Swapping side chains on a nanobody against an Aurantimonas methylase

The target is a putative modification methylase from Aurantimonas sp. 22II-16-19i, possibly one domain of it: MRELNPVGIRIVFSLFNRDRALAEAVAAYLLDMQRVAARCRQLLRPGGIAVFVIGNAQLRGMQVDNAGHLARSLLETGFDGLKIVRRNLANKSNTPYRTPTGRLSALPTPTTVYGEEHIIMAQLS

The starting binder is a nanobody, numbered sequentially rather than by an antibody scheme: EVQLVESGGGLVQAGESLRLSCAASGSGLEYIRMGWYRQPPGKQREGVAAIGSAGGINYAESVKGRFAISKANAKNTVYLQMNSLRPEDTAVYYCKVSGINASYWGQGTQVTVSS

A model of the two together, with the target as the first chain:
Amino acid sequence: MRELNPVGIRIVFSLFNRDRALAEAVAAYLLDMQRVAARCRQLLRPGGIAVFVIGNAQLRGMQVDNAGHLARSLLETGFDGLKIVRRNLANKSNTPYRTPTGRLSALPTPTTVYGEEHIIMAQLS
Amino acid sequence: EVQLVESGGGLVQAGESLRLSCAASGSGLEYIRMGWYRQPPGKQREGVAAIGSAGGINYAESVKGRFAISKANAKNTVYLQMNSLRPEDTAVYYCKVSGINASYWGQGTQVTVSS
């Protein structure tokens, strides 16, 4: 699993136009996540279930679809039966906020750093 | 909505071959994985063979070397060549197509292998 899947290619290509060093770091992260999917396949028996909790990110004004990338990686690796459940993290007392300039704040602001996470469940077929 | 048209099932004698096909049609879905499951009499449905959009192929251990999966990309069609059939291959075979947000099952086709 040395090459990014098509979701990963789209993410990295879009970031490359804005911040080349960041795009390279994200490519490495996405390749590692493809390796994680492949390793999970190796560790599970047929019918085994893998569960991931993963959050999408916003980088340089772009939505980075980590959940979609991992979901595709799992299907390409041999998992099936994907179920993706969103969990809303807004209004938790320890959820960080952003100021109007995008800096992190412990005080409530109109912008939150993380709004939701995705729970991805897949069964090895 | 996606529609699946399956064909190729039937009754054969042990050692013979069958070829299943499944054509997917309809609006809107990128297919990442296409393949076959089967449900033997009195047992749970189990995976048989699948092929990913990038060409990666997976087989159940019990069918490796006897079954071959392939696809015709231009038609969203998947085939299962089943050689050297055994009575234990008797099952209803289901086509499945899977994307990130949805998956679809065929209606199933009976394969019966007599000794």

Every structure and every verdict on binding here comes from computation, not measurement.

1. What happens when the binder takes Gly52→Arg in CDR2 and Ile100→Ser in CDR3? Result: predicted affinity is lower, and the variant cannot be placed reliably on the target. Gly52 has no steady contact, while Ile100 rests against the target's helical Ala71 and Arg72. Serine may offer too little nonpolar surface there, or arginine may be too bulky at 52. The starting design remains the running best.

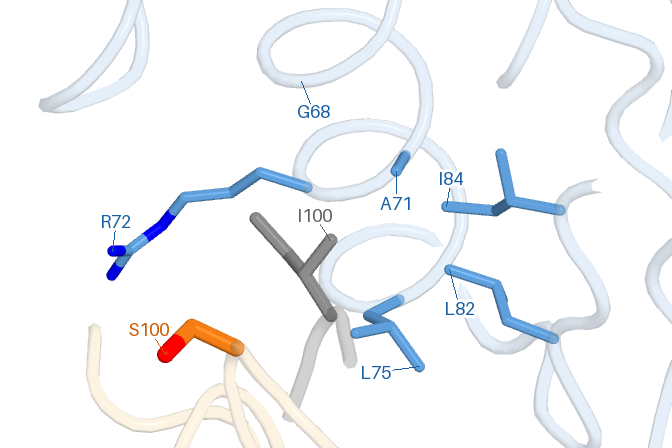
Ile100→Ser near target Ala71, Arg72 and Leu75, with the old side chain gray, the new one orange and target residues blue. Each close-up shows one of several predicted models, with close polar atoms joined by dashes; the discussion ignores those that don't recur across predictions.

2. What about two lysines in the binder's CDR1, Glu30→Lys and Arg33→Lys? Result: the pair is expected to hurt, and its binding position is uncertain. Glu30 forms a salt bridge with target Arg72, which a lysine would tend to repel. Arg33 lies against target Gly78 and hydrogen-bonds to Ser125 and the Leu75 backbone. Lysine keeps the charge but may not reproduce arginine's spread of hydrogen bonds. Neither swap is kept.

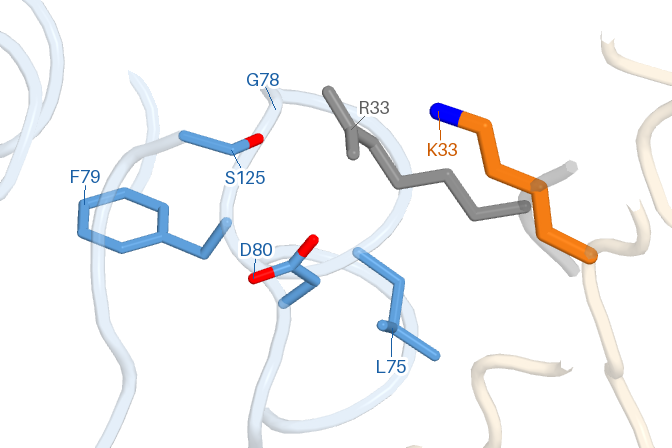
Arg33→Lys beside target Leu75, Gly78, Asp80 and Ser125.

3. How does the binder respond to Gly28→Asp in CDR1 and Gly56→Phe in CDR2? Result: the predicted effect is positive, and this becomes the running best. Neither glycine has a steady contact, nor does Asp28, but Phe56 settles against the target's helical Arg41, Glu76 and Thr77. Nearby, binder Ala54 meets Glu76, and both Asn58 and the Ile57 backbone hydrogen-bond to Arg41, although Arg33 loses its bond to Leu75. The broader CDR2 contact is a plausible cause, but the swaps are not tested separately.

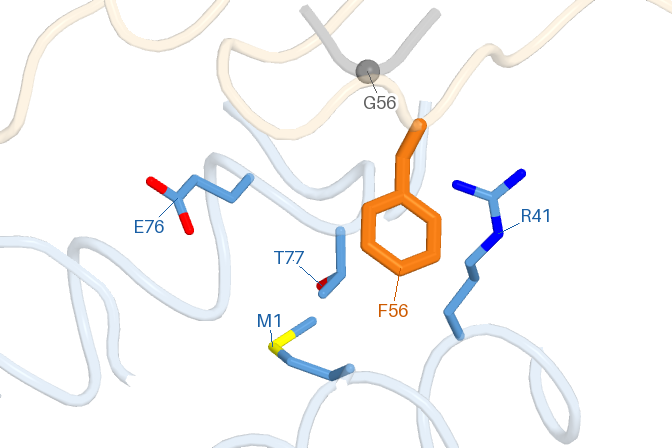
Gly56→Phe with target Arg41, Glu76 and Thr77.

4. Next, what do Arg33→Leu and, in CDR2, Ile57→Gln do? Result: they are predicted to be strongly deleterious, leaving no dependable model of the complex. Leucine cannot make Arg33's hydrogen bond to target Ser125. Ile57 binds target Arg41 through its backbone, which glutamine also has, so the old contacts cast more suspicion on position 33. The running best stays that of trial 3.

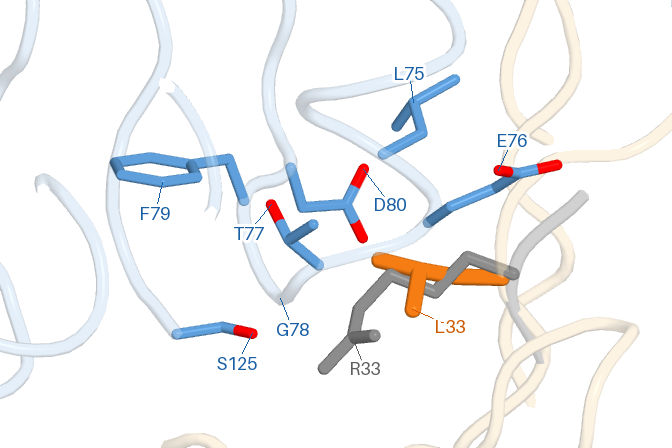
Arg33→Leu near target Gly78, Asp80 and Ser125.

5. Suppose one binder side chain shrinks and another grows, with Ile32→Ala in CDR1 and Gly52→Leu? Result: predicted affinity is much lower, and no clear docking emerges. Ile32 covers target Arg72, Leu75 and Glu76, a stretch of helix that alanine would probably cover less fully. Gly52 only grazes Glu76, and the gap may be too narrow for leucine. Both swaps are dropped.

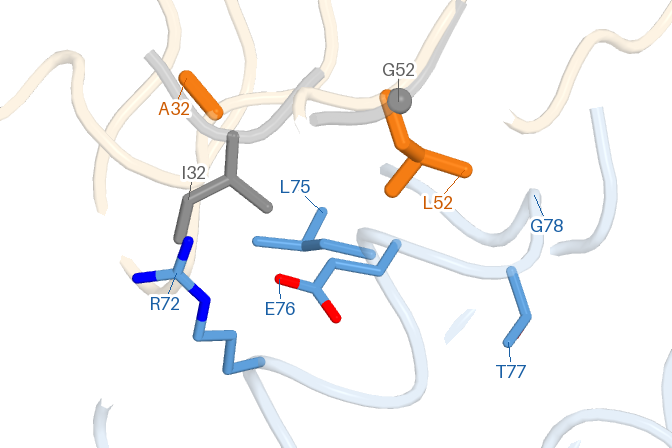
Ile32→Ala and Gly52→Leu alongside target Arg72, Leu75, Glu76 and Thr77.

6. What if two binder isoleucines change together, Ile32→Pro and Ile100→Leu? Result: this is predicted to be helpful, and both swaps join the running best. Pro32 meets the same target residues as before, Arg72, Leu75 and Glu76, and Leu100 still lies on Ala71 and Arg72. Elsewhere, Arg33 stops packing on target Gly78, and Phe56 on Glu76. The contacts do not explain the gain. Proline might steady CDR1, or leucine might fit the helix more comfortably.

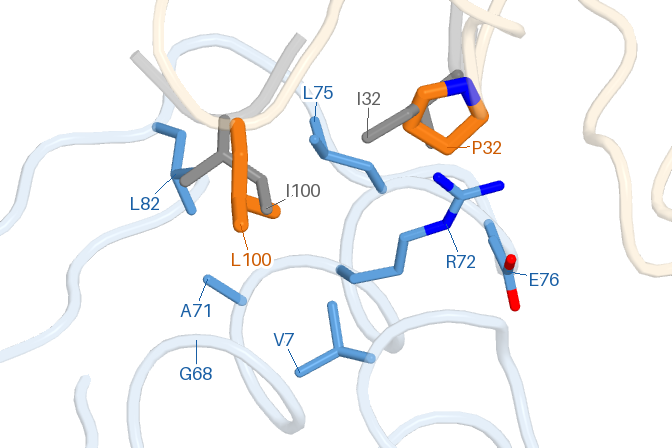
Ile32→Pro and Ile100→Leu with target Ala71, Arg72, Leu75 and Glu76.

7. How do Gly52→Asn and, in CDR3, Ser98→Phe fare? Result: the predicted effect is strongly negative, with the binder's placement in doubt. Ser98 hydrogen-bonds to Asp80 in a target loop, and phenylalanine would replace that hydroxyl with a large nonpolar ring beside a charge. Asparagine may also crowd the spot where Gly52 skims target Glu76. Trial 6 still supplies the running best.

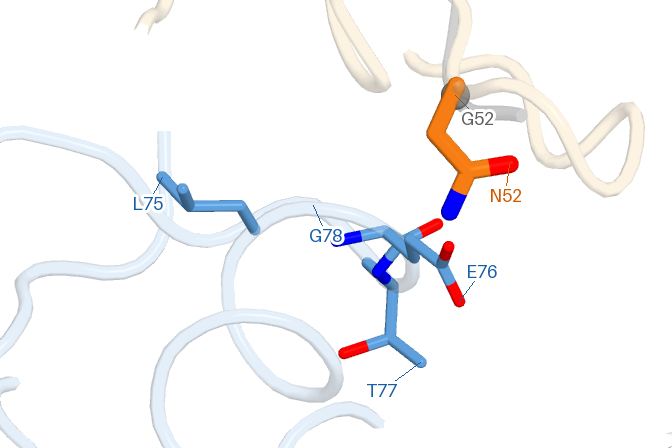
Gly52→Asn near target Glu76, Thr77 and Gly78.

8. What follows from two larger binder side chains, Pro32→Leu and Phe56→Trp? Result: they are expected to hurt badly, and the predicted arrangement is unreliable. Pro32 sits on target Arg72, Leu75 and Glu76, and Phe56 on Arg41 and Thr77. Both replacements are hydrophobic, and isoleucine is accommodated at 32 in earlier designs, so shape may matter more than greasiness at one or both sites. The running best is unchanged.

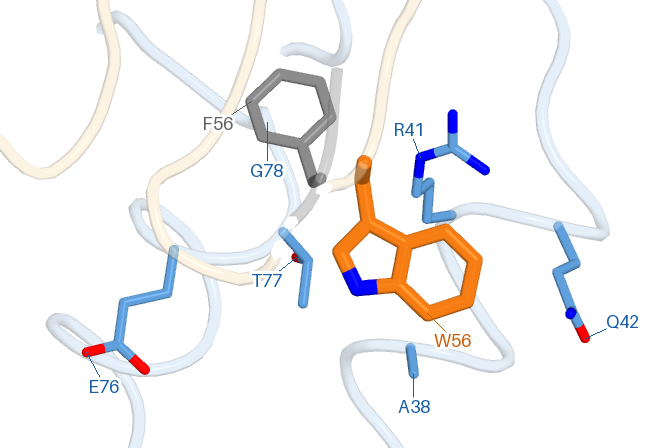
Phe56→Trp among target Ala38, Arg41, Glu76 and Thr77.

9. And Ile57→Leu together with Ser98→Gly? Result: predicted affinity falls steeply, and the complex has no well-defined geometry. Binder Ile57 by now only brushes target Arg41, so leucine has little direct contact to disturb. Glycine removes the hydroxyl that Ser98 offers target Asp80 and could loosen CDR3. Both replacements of Ser98 remove that bond, which suggests it matters, though neither comes alone. The pair is set aside.

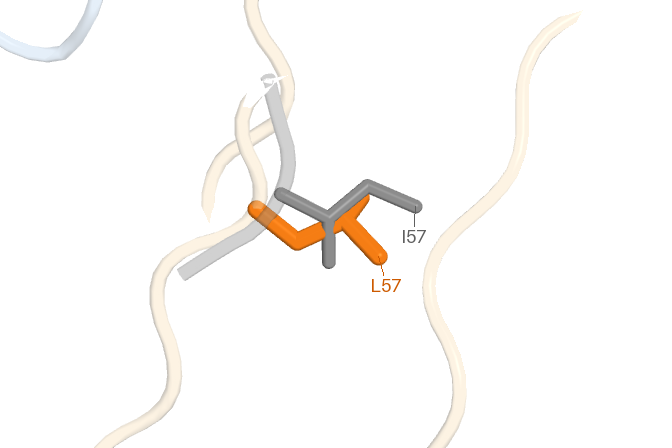
Ile57→Leu, with no target residue close enough to be drawn.

10. What is the effect of two smaller binder residues, Arg33→Gly and Phe56→Val? Result: the pair is predicted to be very harmful, and no trustworthy binding mode appears. In the running best, Arg33 touches target Leu75, forms a salt bridge with Asp80 and hydrogen-bonds to Ser125. Glycine has no side chain for these jobs, and valine probably cannot span target Arg41 and Thr77 as the ring does. Neither is carried forward.

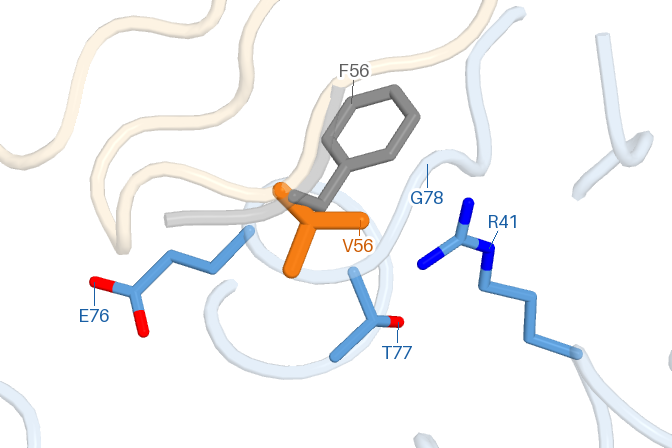
Phe56→Val near target Arg41, Glu76 and Thr77.

11. What comes of Arg33→His with Lys96→Thr in CDR3? Result: the swaps are expected to hurt greatly, leaving the binder without a settled position. Both original residues form salt bridges with target Asp80. Histidine is shorter than arginine and mostly uncharged at neutral pH, while threonine is short and neutral. The aspartate would therefore lose both positive partners, a likely reason for the drop. The running best stands.

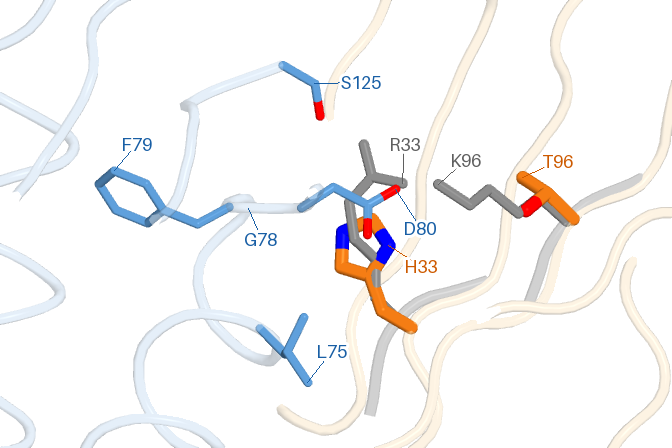
Arg33→His and Lys96→Thr around target Gly78, Asp80 and Ser125.

12. How does the binder do with two aliphatic residues, Arg33→Ile and Phe56→Leu? Result: predicted affinity is far lower, with no convincing fit to the target. Isoleucine might touch target Leu75, but it cannot pair with Asp80 or hydrogen-bond to Ser125 through its side chain. Leucine lacks the flat face that Phe56 lays on target Arg41 and Thr77. Either loss could account for the outcome, and both swaps are discarded.

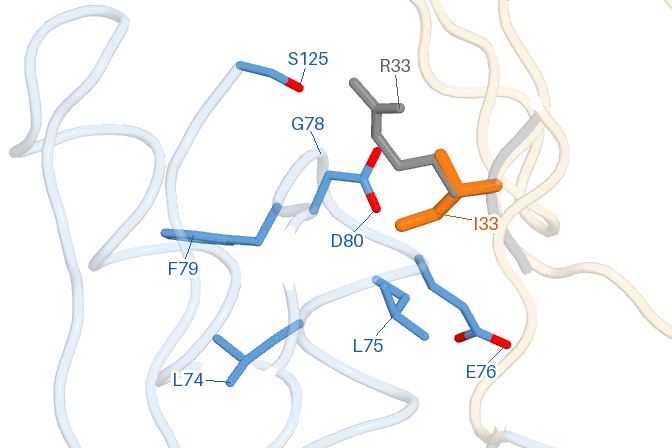
Arg33→Ile beside target Leu75, Gly78, Asp80 and Ser125.

13. What do the more polar Pro32→Asn and Phe56→Tyr bring? Result: a large negative effect is predicted, and the docking is uncertain. Asparagine frees the backbone that proline restrains and puts an amide near target Leu75. Tyrosine keeps the ring that meets target Arg41 and Thr77, but its hydroxyl needs room and a partner. The old contacts cannot tell us which matters more. The running best keeps Pro32 and Phe56.

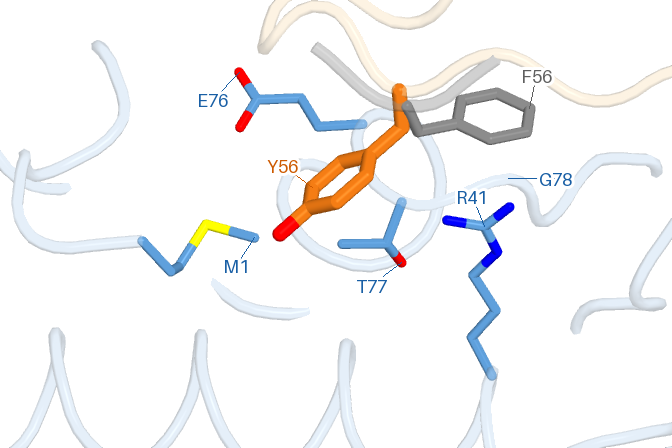
Phe56→Tyr with target Arg41, Glu76 and Thr77.

14. What happens with two new aromatics on the binder, Glu30→Trp and, in CDR2, Asn58→Tyr? Result: they are predicted to be highly deleterious, and the model gives no firm placement. Glu30 pairs with target Arg72, and Asn58 hydrogen-bonds to target Arg41. Rings can stack on arginine, but here they would remove a salt bridge and displace a compact polar contact, perhaps without room to compensate. Neither swap is retained.

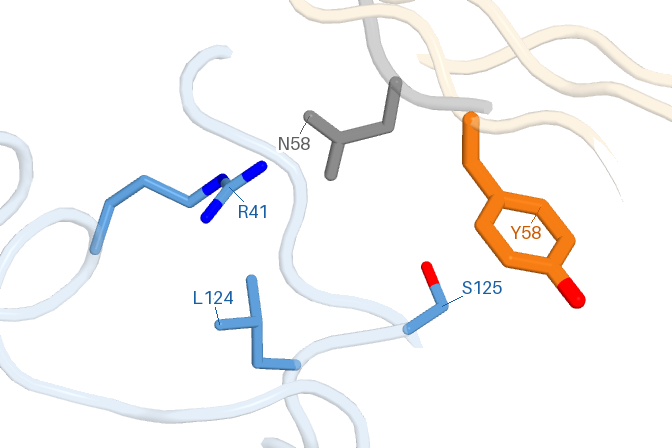
Asn58→Tyr near target Arg41, Leu124 and Ser125.

15. How about Arg33→Phe with Ala54→His in CDR2? Result: the predicted effect is sharply negative, and where the binder sits is unclear. Phenylalanine supplies bulk without the charge and hydrogen-bond donors that Arg33 presents to target Asp80 and Ser125. Ala54 lies against target Glu76, where histidine could in principle hydrogen-bond but may not fit. The running best remains that of trial 6.

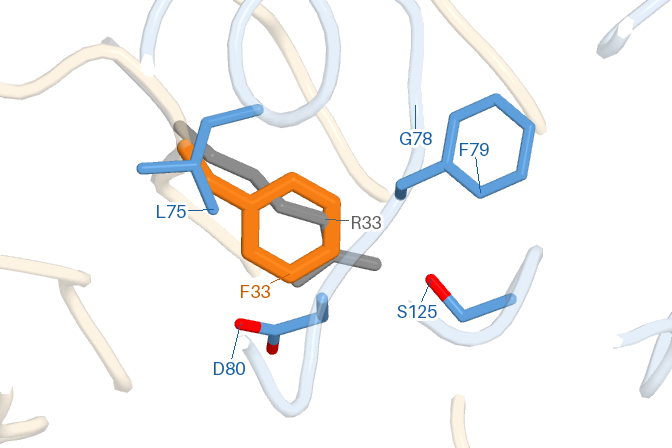
Arg33→Phe near target Leu75, Gly78, Asp80 and Ser125.

16. What do we get from Gly52→Ala and Asn58→Asp, both in CDR2? Result: predicted affinity is much higher, making this the running best. Where glycine only skims target Glu76, Ala52 nestles against Glu76 and Thr77. Asp58 turns a hydrogen bond with target Arg41 into a salt bridge. Binder Ala54 also gains a backbone-to-backbone hydrogen bond with Glu76, and Arg33 trades its packing on Leu75 for Gly78, while framework Tyr37 loses its bond to Asp80. A methyl group seems to fill a gap too small for arginine, leucine or asparagine, though the new charge pair may share the credit.

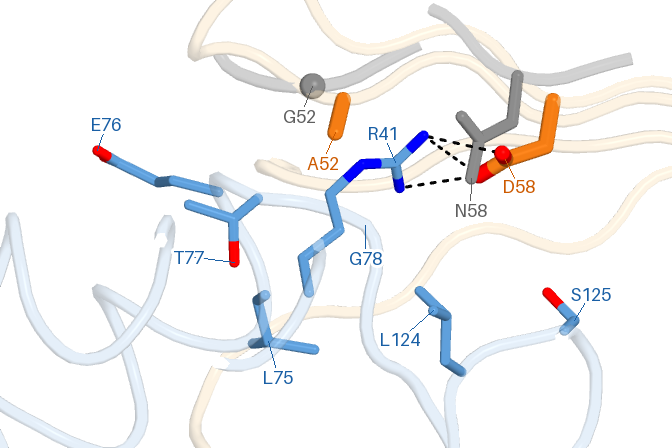
Gly52→Ala and Asn58→Asp with target Arg41, Glu76 and Thr77.

17. What if two charged binder residues become neutral, through Arg33→Gln and Asp58→Phe? Result: this is predicted to be severely harmful, and no reliable complex forms in the model. Arg33 now hydrogen-bonds to target Ser125 and the Gly78 backbone while pairing with Asp80. Glutamine can donate hydrogen bonds but is shorter and uncharged, and phenylalanine cannot keep the salt bridge to target Arg41. Losing both charge pairs probably explains the fall. The running best holds.

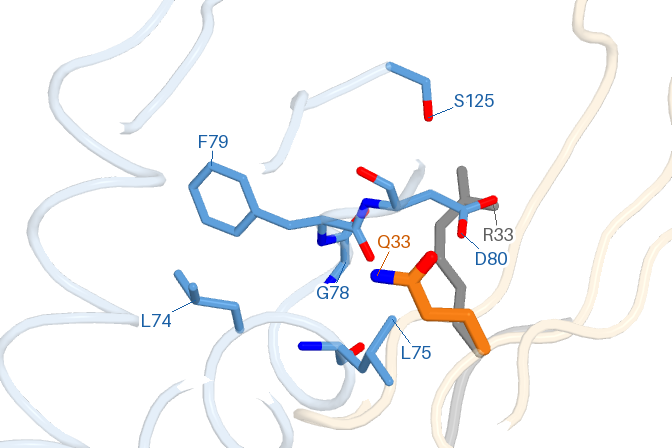
Arg33→Gln beside target Gly78, Asp80 and Ser125.

18. How do the CDR2 neighbors Ser53→Arg and Ala54→Ser play out? Result: they are expected to hurt a great deal. Ser53 makes only slight contact with target Glu76, whereas Arg53 brings a positive charge close to target Arg72. Ser54 merely grazes Glu76, without alanine's packing or backbone hydrogen bond. Binder Pro32 also loses Glu76, and Arg33 loses its bond to Gly78 and its packing on Asp80. Repulsion may be unsettling the interface, and the pair is not kept.

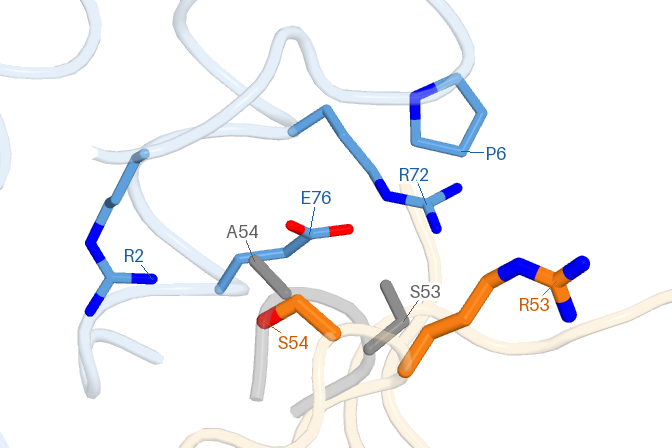
Ser53→Arg and Ala54→Ser with target Pro6, Arg72 and Glu76.

19. What does Ser53→Arg do when paired with Asp58→Gln? Result: predicted affinity is again far lower. Arg53 reaches target Pro6 and forms a salt bridge with Glu76, but it still sits near Arg72, which loses its salt bridge to binder Glu30. Gln58 gives up the charge pair with target Arg41 and only brushes that residue, Gly78, Leu124 and Ser125. Binder Tyr37 regains its bond to Asp80, yet the new contacts apparently cannot offset the losses. The running best does not change.

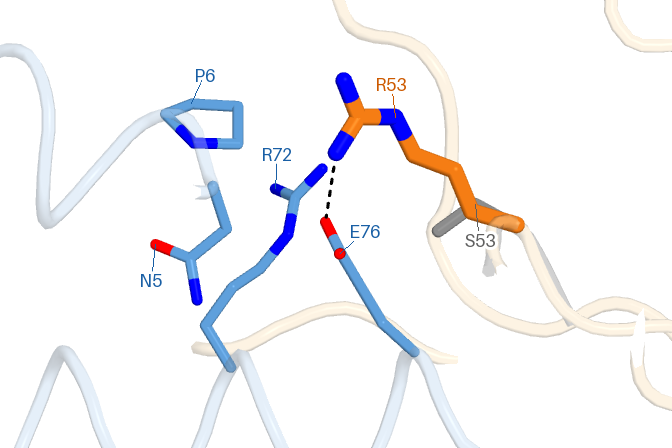
Ser53→Arg among target Pro6, Arg72 and Glu76.

The overall best is the design from trial 16, which carries Gly28→Asp, Ile32→Pro, Gly52→Ala, Gly56→Phe, Asn58→Asp and Ile100→Leu. Its modelled interface is confident, and its predicted affinity is far above that of the start: EVQLVESGGGLVQAGESLRLSCAASGSDLEYPRMGWYRQPPGKQREGVAAIASAGFIDYAESVKGRFAISKANAKNTVYLQMNSLRPEDTAVYYCKVSGLNASYWGQGTQVTVSS

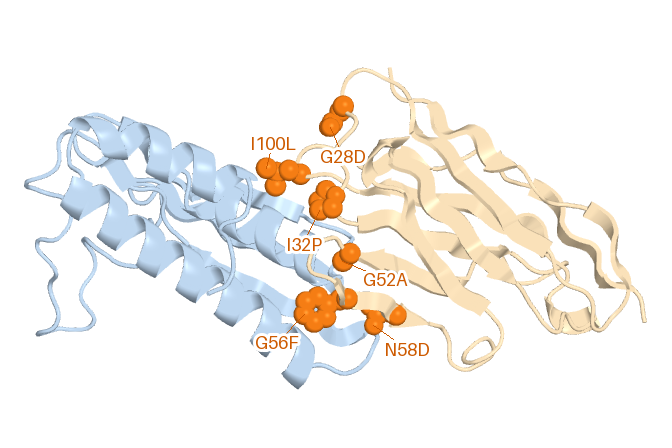
The whole final complex, with the target pale blue, the binder pale orange and side chains that differ from the start as orange spheres.

So what does this target want from a binder? The predictions favor complementary charges at three sites: binder Glu30 against target Arg72, Asp58 against Arg41, and Arg33 and Lys96 against Asp80, supported by the hydroxyl of Ser98. Arg33 also reaches Gly78 and Ser125, and every variant replacing it has lower predicted affinity.

Along the target's helices, the predictions favor closely fitted nonpolar side chains: binder Pro32 on Arg72, Leu75 and Glu76, Leu100 on Ala71, and Phe56 on Arg41 and Thr77. Alanines at 52 and 54 suit the surface around Glu76, where Ala54 also bonds through its backbone.

They disfavor positive charge near target Arg72, anything larger than alanine among the residues tried at binder position 52, other rings or smaller aliphatics in place of Phe56, and removing the partners of target Asp80 or Arg41. Because all swaps come in pairs, each single-position preference remains an inference.